# Side-chain requirements of a nanobody against a bacterial HEPN domain

## The target and its site

The target is a bacterial HEPN domain-containing protein, or possibly one domain of it.

Target sequence: MYLEDLCFDAQQAAEKALKALCIERGIEFPYVHDLARLITLLQDEGQPVPDEVTEAGRLTRYAVFTRYPGLDDPVTEEDHNRAVSIAERVVEWVEDRLDAGGGTPDS

Starting nanobody: QVQLQESGGGLVQAGGSLRLSCAASGSTIRNNIAGWYRQAPGKQREFVAISSVNFTDYAGSVKGRFTISRDNAKNTVYLQMNSLEPEDTAVYYCNVLEGDDLYWGQGTQVTVSA

In silico complex, binder last:
Amino acid sequence: MYLEDLCFDAQQAAEKALKALCIERGIEFPYVHDLARLITLLQDEGQPVPDEVTEAGRLTRYAVFTRYPGLDDPVTEEDHNRAVSIAERVVEWVEDRLDAGGGTPDS
Amino acid sequence: QVQLQESGGGLVQAGGSLRLSCAASGSTIRNNIAGWYRQAPGKQREFVAISSVNFTDYAGSVKGRFTISRDNAKNTVYLQMNSLEPEDTAVYYCNVLEGDDLYWGQGTQVTVSA
Repeated sequence: MYLEDLCFDAQQAAEKALKALCIERGIEFPYVHDLARLITLLQDEGQPVPDEVTEAGRLTRYAVFTRYPGLDDPVTEEDHNRAVSIAERVVEWVEDRLDAGGGTPDS
Repeated sequence: QVQLQESGGGLVQAGGSLRLSCAASGSTIRNNIAGWYRQAPGKQREFVAISSVNFTDYAGSVKGRFTISRDNAKNTVYLQMNSLEPEDTAVYYCNVLEGDDLYWGQGTQVTVSA
């Protein structure tokens, strides 16, 4: 089991969820892996974001490690558990927003 | 083209402090992920610290001793290193992730003597 790979998977899940919400709302975003920046874009466009979802910014650390070979990140079990918990909260929140905020016809 | 230049490395006694600087040109750091990694002889380059717009994080081995910061006006990333230990001896590299492109500096040597 590779904890750093699981942390990367958590980051990817949250990133894709946040980008999906931006797309559904017609919000343009730059090509970035910084989850705090995606959250800021949502907030600037009028989407309230709960504090527990803003913690997604902590996952950005894991966006670098596995994208680029030859790097090491000494991820602990505690780091991994936190990363999974944050990612689950983000995904659940986004899914709820997509269900509740639906009604972008044609998008 | 993003270019990064580290400075501030040197020789220091255990328990001492150093402040590393990473000046960026060719792109702004304001909207980019920036970080510090280090490489000791015979090891892979390992994560030390990362800064994004509103978050910082650290490797467990340096948490509480090192602080990453940035000055967007100077387009510069810093690493304040306190309570240095011989195990912190390494070449320290800053990086910036712009999109999928990871840019590295040349590195600055930090040597911590017992």

Both chains are numbered sequentially, without an antibody numbering scheme. The site combines helical target residues, including A36, I39, T54, G57, R58, T60 and R61, with the loops bearing target Y31 to D34 and R67 to P74. The starting binder meets it with all its CDRs and part of its framework.

Every structure and effect reported here is computed rather than measured. Each mutant is built on, and compared with, the incumbent, the best design so far.

## CDR2 and the helix at target G57

The first mutant, F55Y/L97F, is predicted to be harmful. In the starting binder, F55 of CDR2 rests on target G57 and R58, and L97 of CDR3 on target Y68. Both replacements are larger, but the mutant has no reliable placement, so crowding is only a possibility.

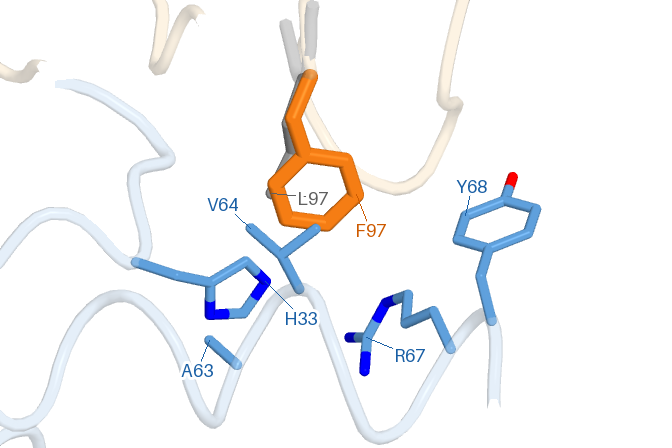
L97F beside target V64, R67 and Y68, with the old side chain gray, the new one orange and target residues blue. In every panel, a dashed line is a polar contact in that particular model; only those that persist from model to model count as bonds in the text.

With F55A/T56E, predicted binding is stronger. Alanine still lies against target G57, while position 56, which only grazed target R58, now hydrogen-bonds to it through the binder backbone. A smaller side chain may let the loop settle closer, although the mutations are not tested separately. This mutant becomes the incumbent.

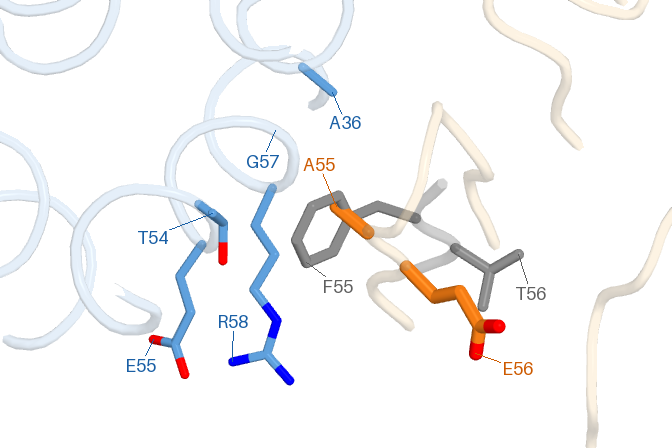
F55A/T56E near target T54, G57 and R58.

## The surface around target D34 and A36

S52N/D101P is predicted to destabilize the complex greatly. Binder S52 lightly touches target D34, A36 and G57, and D101 brushes target Y68. No dependable pose emerges, leaving the loss unexplained.

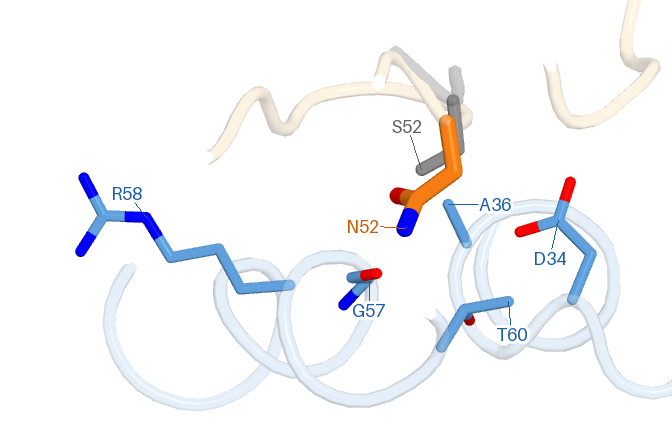
S52N near target D34, A36 and G57, overlaid on the earlier design's pose.

For S52N/N54V, predicted binding is much weaker. The binder docks differently: N52 lies on target R58, and position 54, previously without a steady partner, meets target D51 and E55. Such acidic neighbours offer little to a hydrophobic valine.

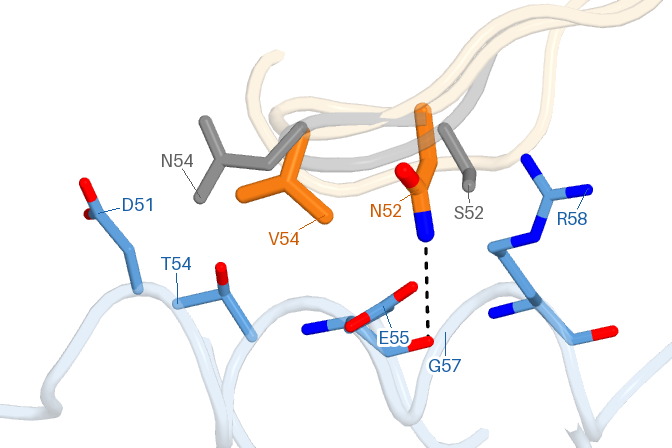
S52N/N54V near target D51, E55 and R58, with the old binder overlaid on the new pose.

The combination S52N/N54V/D101P is predicted to be very harmful. The light contacts of binder S52 and D101 give way to an uncertain placement, from which no cause can be read.

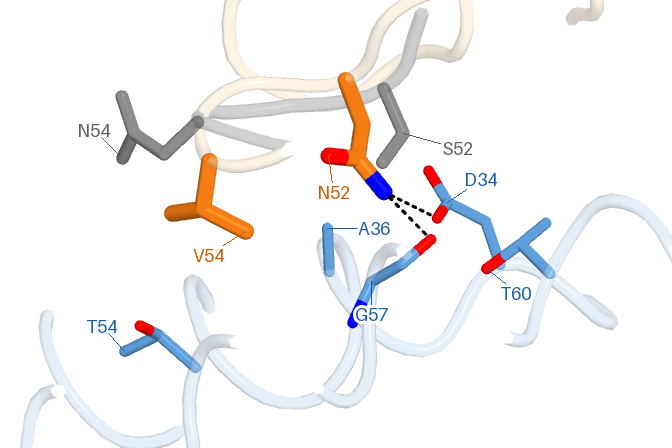
S52N/N54V near target D34, A36 and T54.

S52L/E56W/D101S is predicted to destabilize the complex severely. L52 only skims target T60, W56 loses the backbone bond to target R58, and S101 has no stable partner. As the pose shifts, binder Y37 and R45 leave target L71, while I33 and Y37 move onto target Y68. The added bulk may displace CDR2.

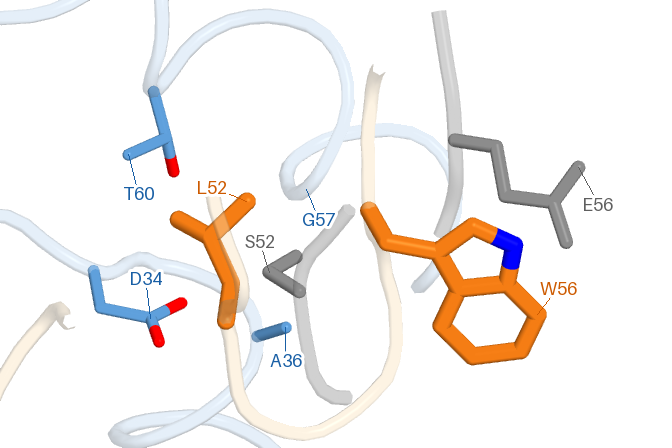
S52L/E56W near target D34, G57 and T60.

I33V/S52N is predicted to be helpful. V33 of CDR1 keeps isoleucine's packing on target D34 and T60. Where serine made only glancing contact, N52 packs against target A36 and hydrogen-bonds to target D34 and the G57 backbone, a role suited to its amide. Binder A55 also reaches target R58, though D100 loses a hydrogen bond to target Y31. Since S52N fared poorly in other combinations, the smaller valine may be making room for it. Both mutations enter the incumbent.

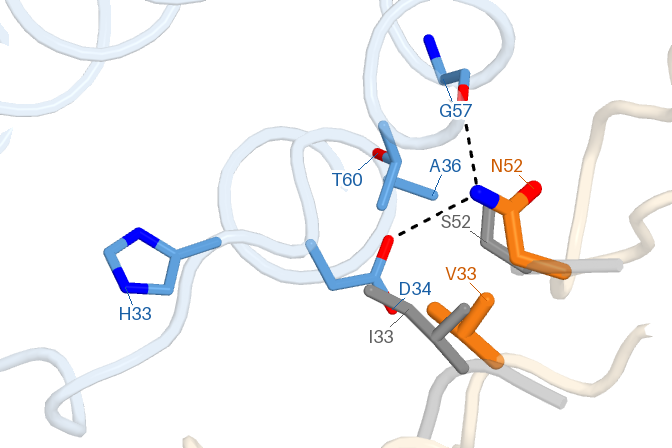
I33V/S52N near target D34, A36, G57 and T60.

## The arginine patch and the CDR3 contacts

Predicted binding is far weaker for D57G/A59D. The incumbent's D57 forms salt bridges with target R58, R61 and R82, while A59 grazes target R61 and P74. The mutant has no trustworthy pose, but glycine cannot pair with arginines, a plausible cause of the loss.

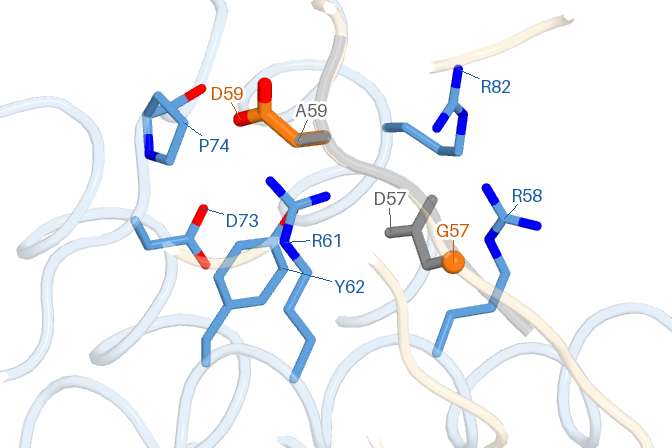
D57G/A59D near target R58, R61 and R82, overlaid on the earlier design's pose.

V53I/L102F is predicted to be very harmful. F102 adds target V64 to leucine's contact with target Y68, but I53 only brushes target A36, on which valine packed. Binder E56 and Y58 lose their backbone bonds to target R58 and R61, suggesting that the larger residues unseat CDR2.

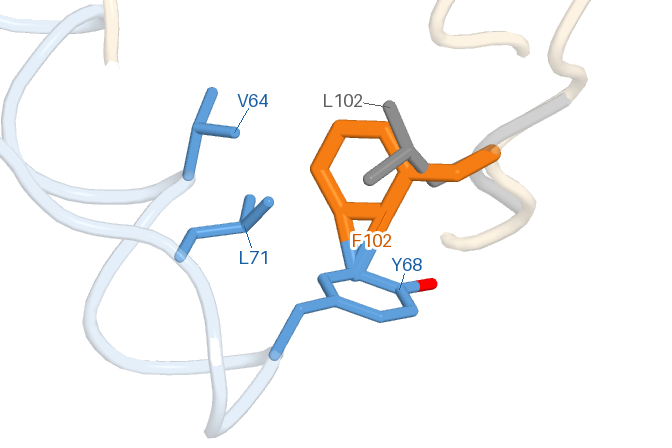
L102F beside target V64, Y68 and L71.

A59D/D100Y is predicted to destabilize the complex markedly. D59 brings a negative charge close to target D73, and binder E46 loses contact with target D72. Y100 lies along target Y31, V32 and H33 but gives up aspartate's side-chain hydrogen bonds to target H33 and Y68. Repulsion and lost polar bonds could both contribute.

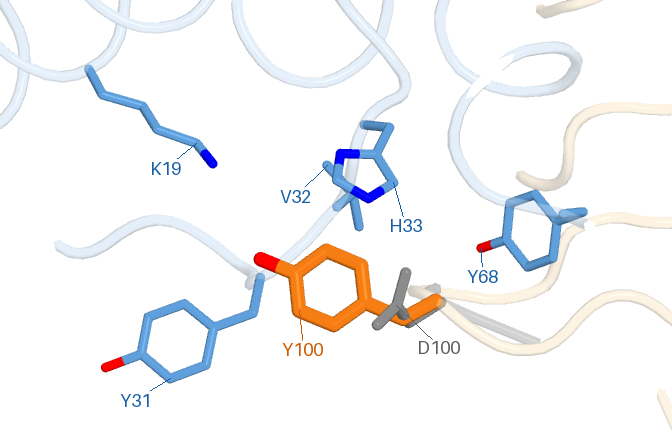
D100Y near target Y31, V32, H33 and Y68.

With E56P/D57E, predicted binding is much weaker. The binder adopts another pose, losing both the backbone bond at position 56 and the salt bridges at 57. Proline restricts the backbone and glutamate carries its charge farther out, so either might spoil the fit to the arginines.

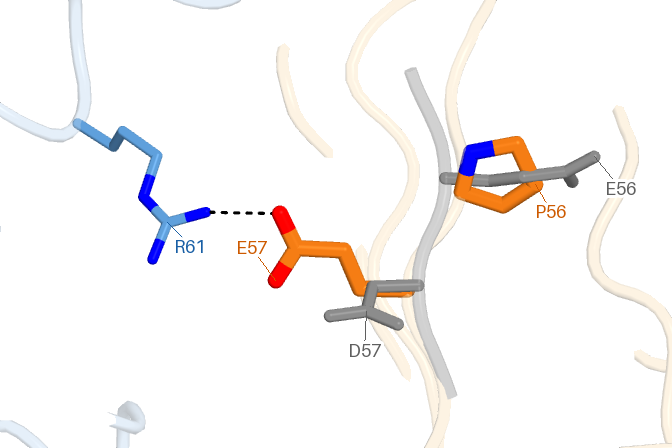
E56P/D57E near target R61, with the old binder overlaid on the new pose.

N54D/L97M is predicted to be harmful. D54 loses asparagine's faint contacts with target A36, I39, T54 and G57, a largely nonpolar patch that probably disfavors a charge. M97 leaves target Y68 and merely grazes target D34, T60 and V64.

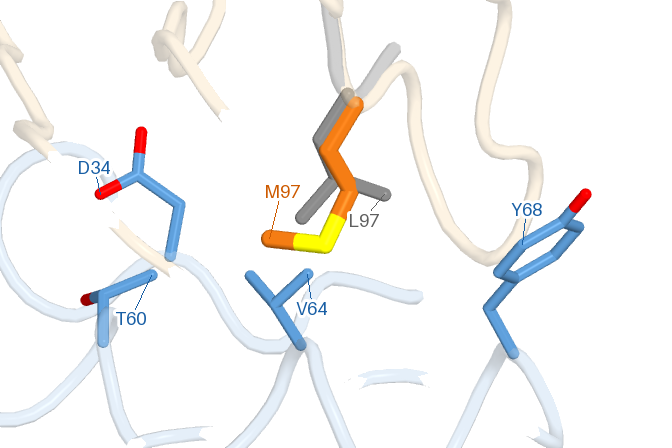
L97M near target D34, T60, V64 and Y68.

V33Q/Y58E/G99W is predicted to destabilize the complex strongly. In a different pose, Q33 exchanges target D34 and T60 for a hydrogen bond to target Y68, and E58 loses the backbone bond to target R61. W99 covers target P30, V32 and R37, well beyond glycine's slight contact, apparently without repaying those losses.

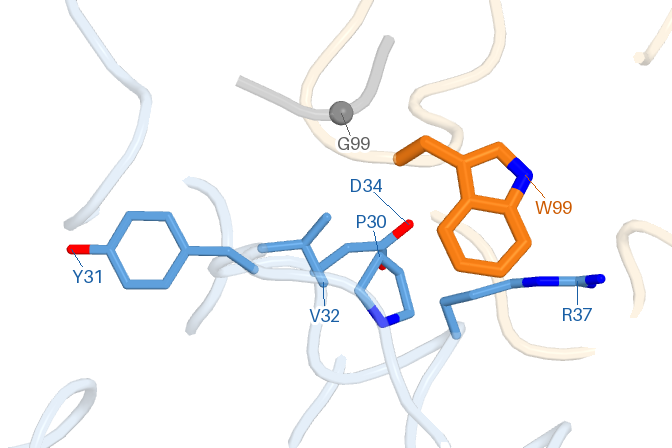
G99W near target P30, V32, D34 and R37.

D57E/L97W/L102Y is predicted to be very harmful. It lengthens the acid facing the target arginines and puts aromatic rings in place of both leucines on target Y68. With no convincing pose, their contributions cannot be separated.

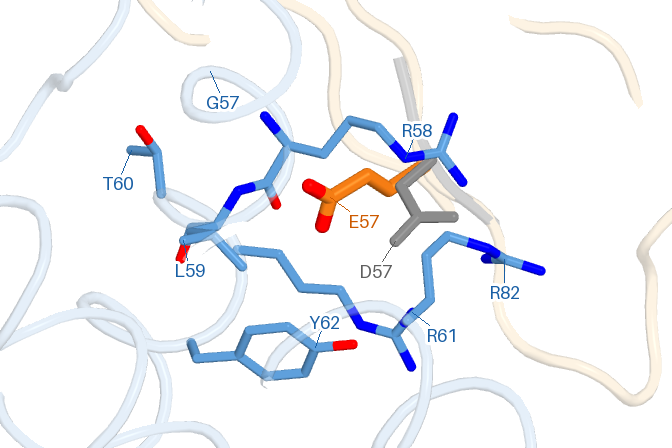
D57E near target R58, R61 and R82, overlaid on the earlier design's pose.

For I50L/D57Q, predicted binding is far weaker. The binder reorients, moving position 50 from target R61 to Y68, while Q57 hydrogen-bonds to target D73. A neutral amide cannot form aspartate's salt bridges, which may release CDR2 from the helix.

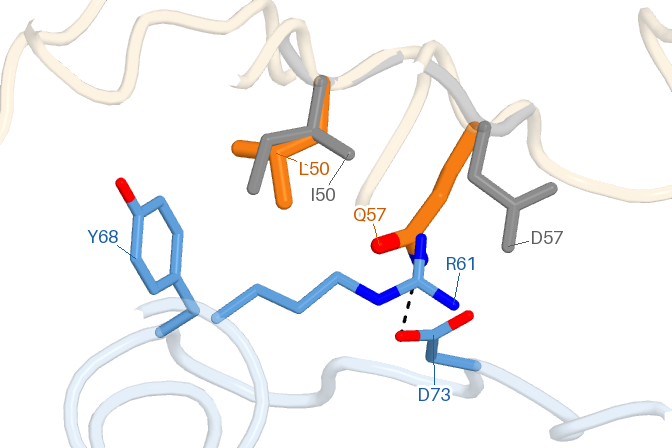
I50L/D57Q near target R61, Y68 and D73, with the old binder overlaid on the new pose.

## The CDR2 turn and the CDR3 loop

N52K/G99P is predicted to destabilize the complex greatly. No pose is reliable, but lysine seems too long to reproduce asparagine's bonds to target D34 and G57. Proline also stiffens CDR3 where glycine skirted target Y31 and V32.

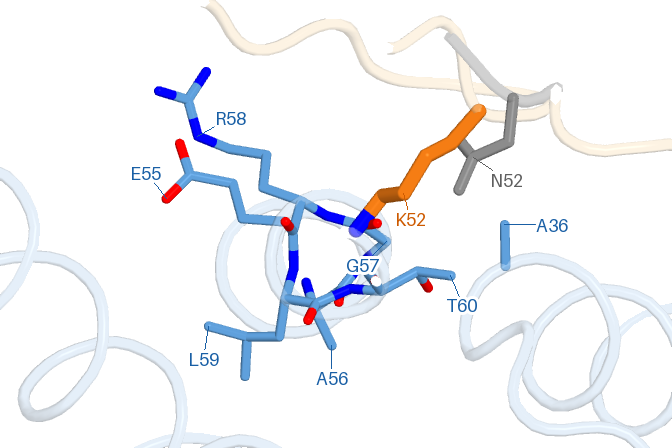
N52K near target A36, G57 and T60, overlaid on the earlier design's pose.

N54V/L97M/D101P is predicted to stabilize the complex. V54 turns asparagine's faint contacts into packing on target A36, I39 and T54, a natural setting for a small hydrophobic group, and binder N52 now also packs against target D34. M97 rests on target Y68 as leucine did, and P101 still only brushes it. Each mutation appeared earlier in a poorer mutant, so context evidently matters, and none can be credited alone. All are carried into the incumbent.

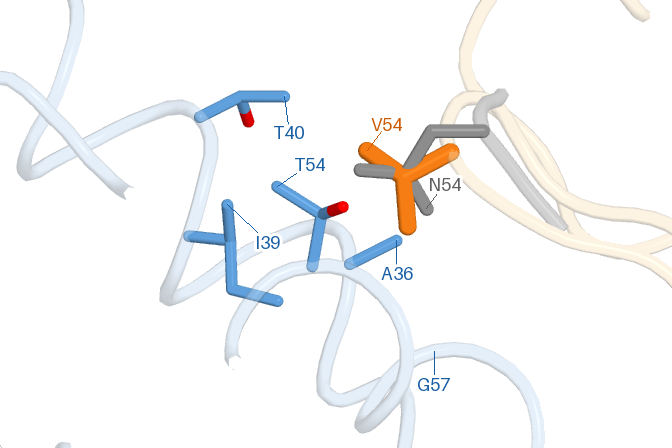
N54V near target A36, I39 and T54.

N31D/E56F is predicted to be harmless, with essentially no change. Binder position 31 has no steady contact before or after. E56 by now only grazes target R58, and F56 bonds to it through the backbone, which needs no particular side chain. The incumbent is retained.

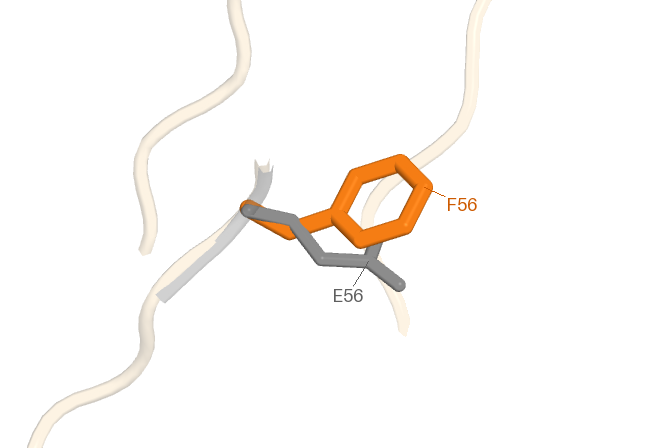
E56F, with no target residue close enough to be drawn.

With G99S/D100E/L102T, predicted binding is weaker. S99 makes only light contacts and T102 stays on target Y68, but E100 loses aspartate's salt bridge to target R67 and its backbone bond to target Y68. Binder V54 also leaves target I39, and D57 no longer packs on target R58. The longer acid may fit this loop poorly.

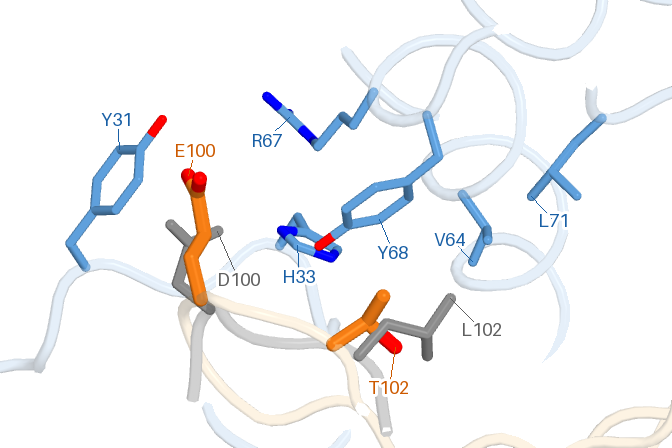
D100E/L102T near target Y31, R67 and Y68.

## The interface as a whole

The best design carries I33V/S52N/N54V/F55A/T56E/L97M/D101P. Its modelled interface is confident, and its predicted binding is much stronger than that of the start.

Final nanobody: QVQLQESGGGLVQAGGSLRLSCAASGSTIRNNVAGWYRQAPGKQREFVAISNVVAEDYAGSVKGRFTISRDNAKNTVYLQMNSLEPEDTAVYYCNVMEGDPLYWGQGTQVTVSA

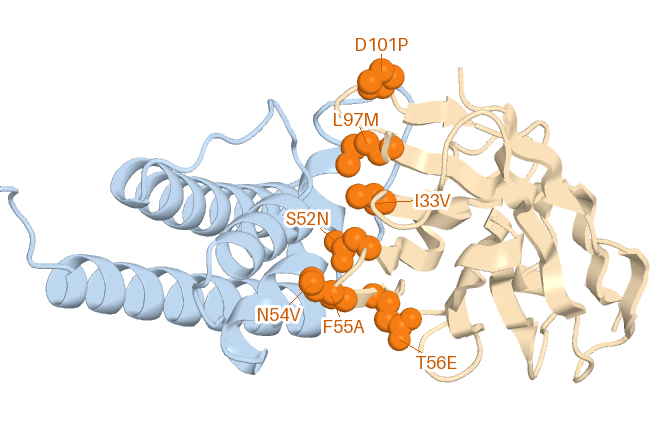
The final complex, with the target pale blue, the binder pale orange and side chains that differ from the start as orange spheres.

The predictions favor a compact, closely fitted CDR2, although the mutations were always made in groups. This means asparagine at binder 52 for target D34 and G57, alongside valine at 33; valine at 54 for target A36, I39 and T54; alanine at 55 over target G57; and aspartate at 57 for target R58 and R61. Binder positions 31 and 56 appear more tolerant.

In CDR3, they favor aspartate at 100 for target R67, and the aliphatic M97 and L102 on target Y68. The unmutated framework completes the interface: binder Y37, R45 and W104 pack on target L71, R45 and F47 make backbone bonds with target D72, and K63 pairs with target D79.

The predictions argue against replacing binder D57 or D100, even with glutamate, and against an acid at 54 or 59, leucine or lysine at 52, or aromatic residues at 97 and 102. They also disfavor new contacts gained at the cost of CDR2's hold on the target arginines.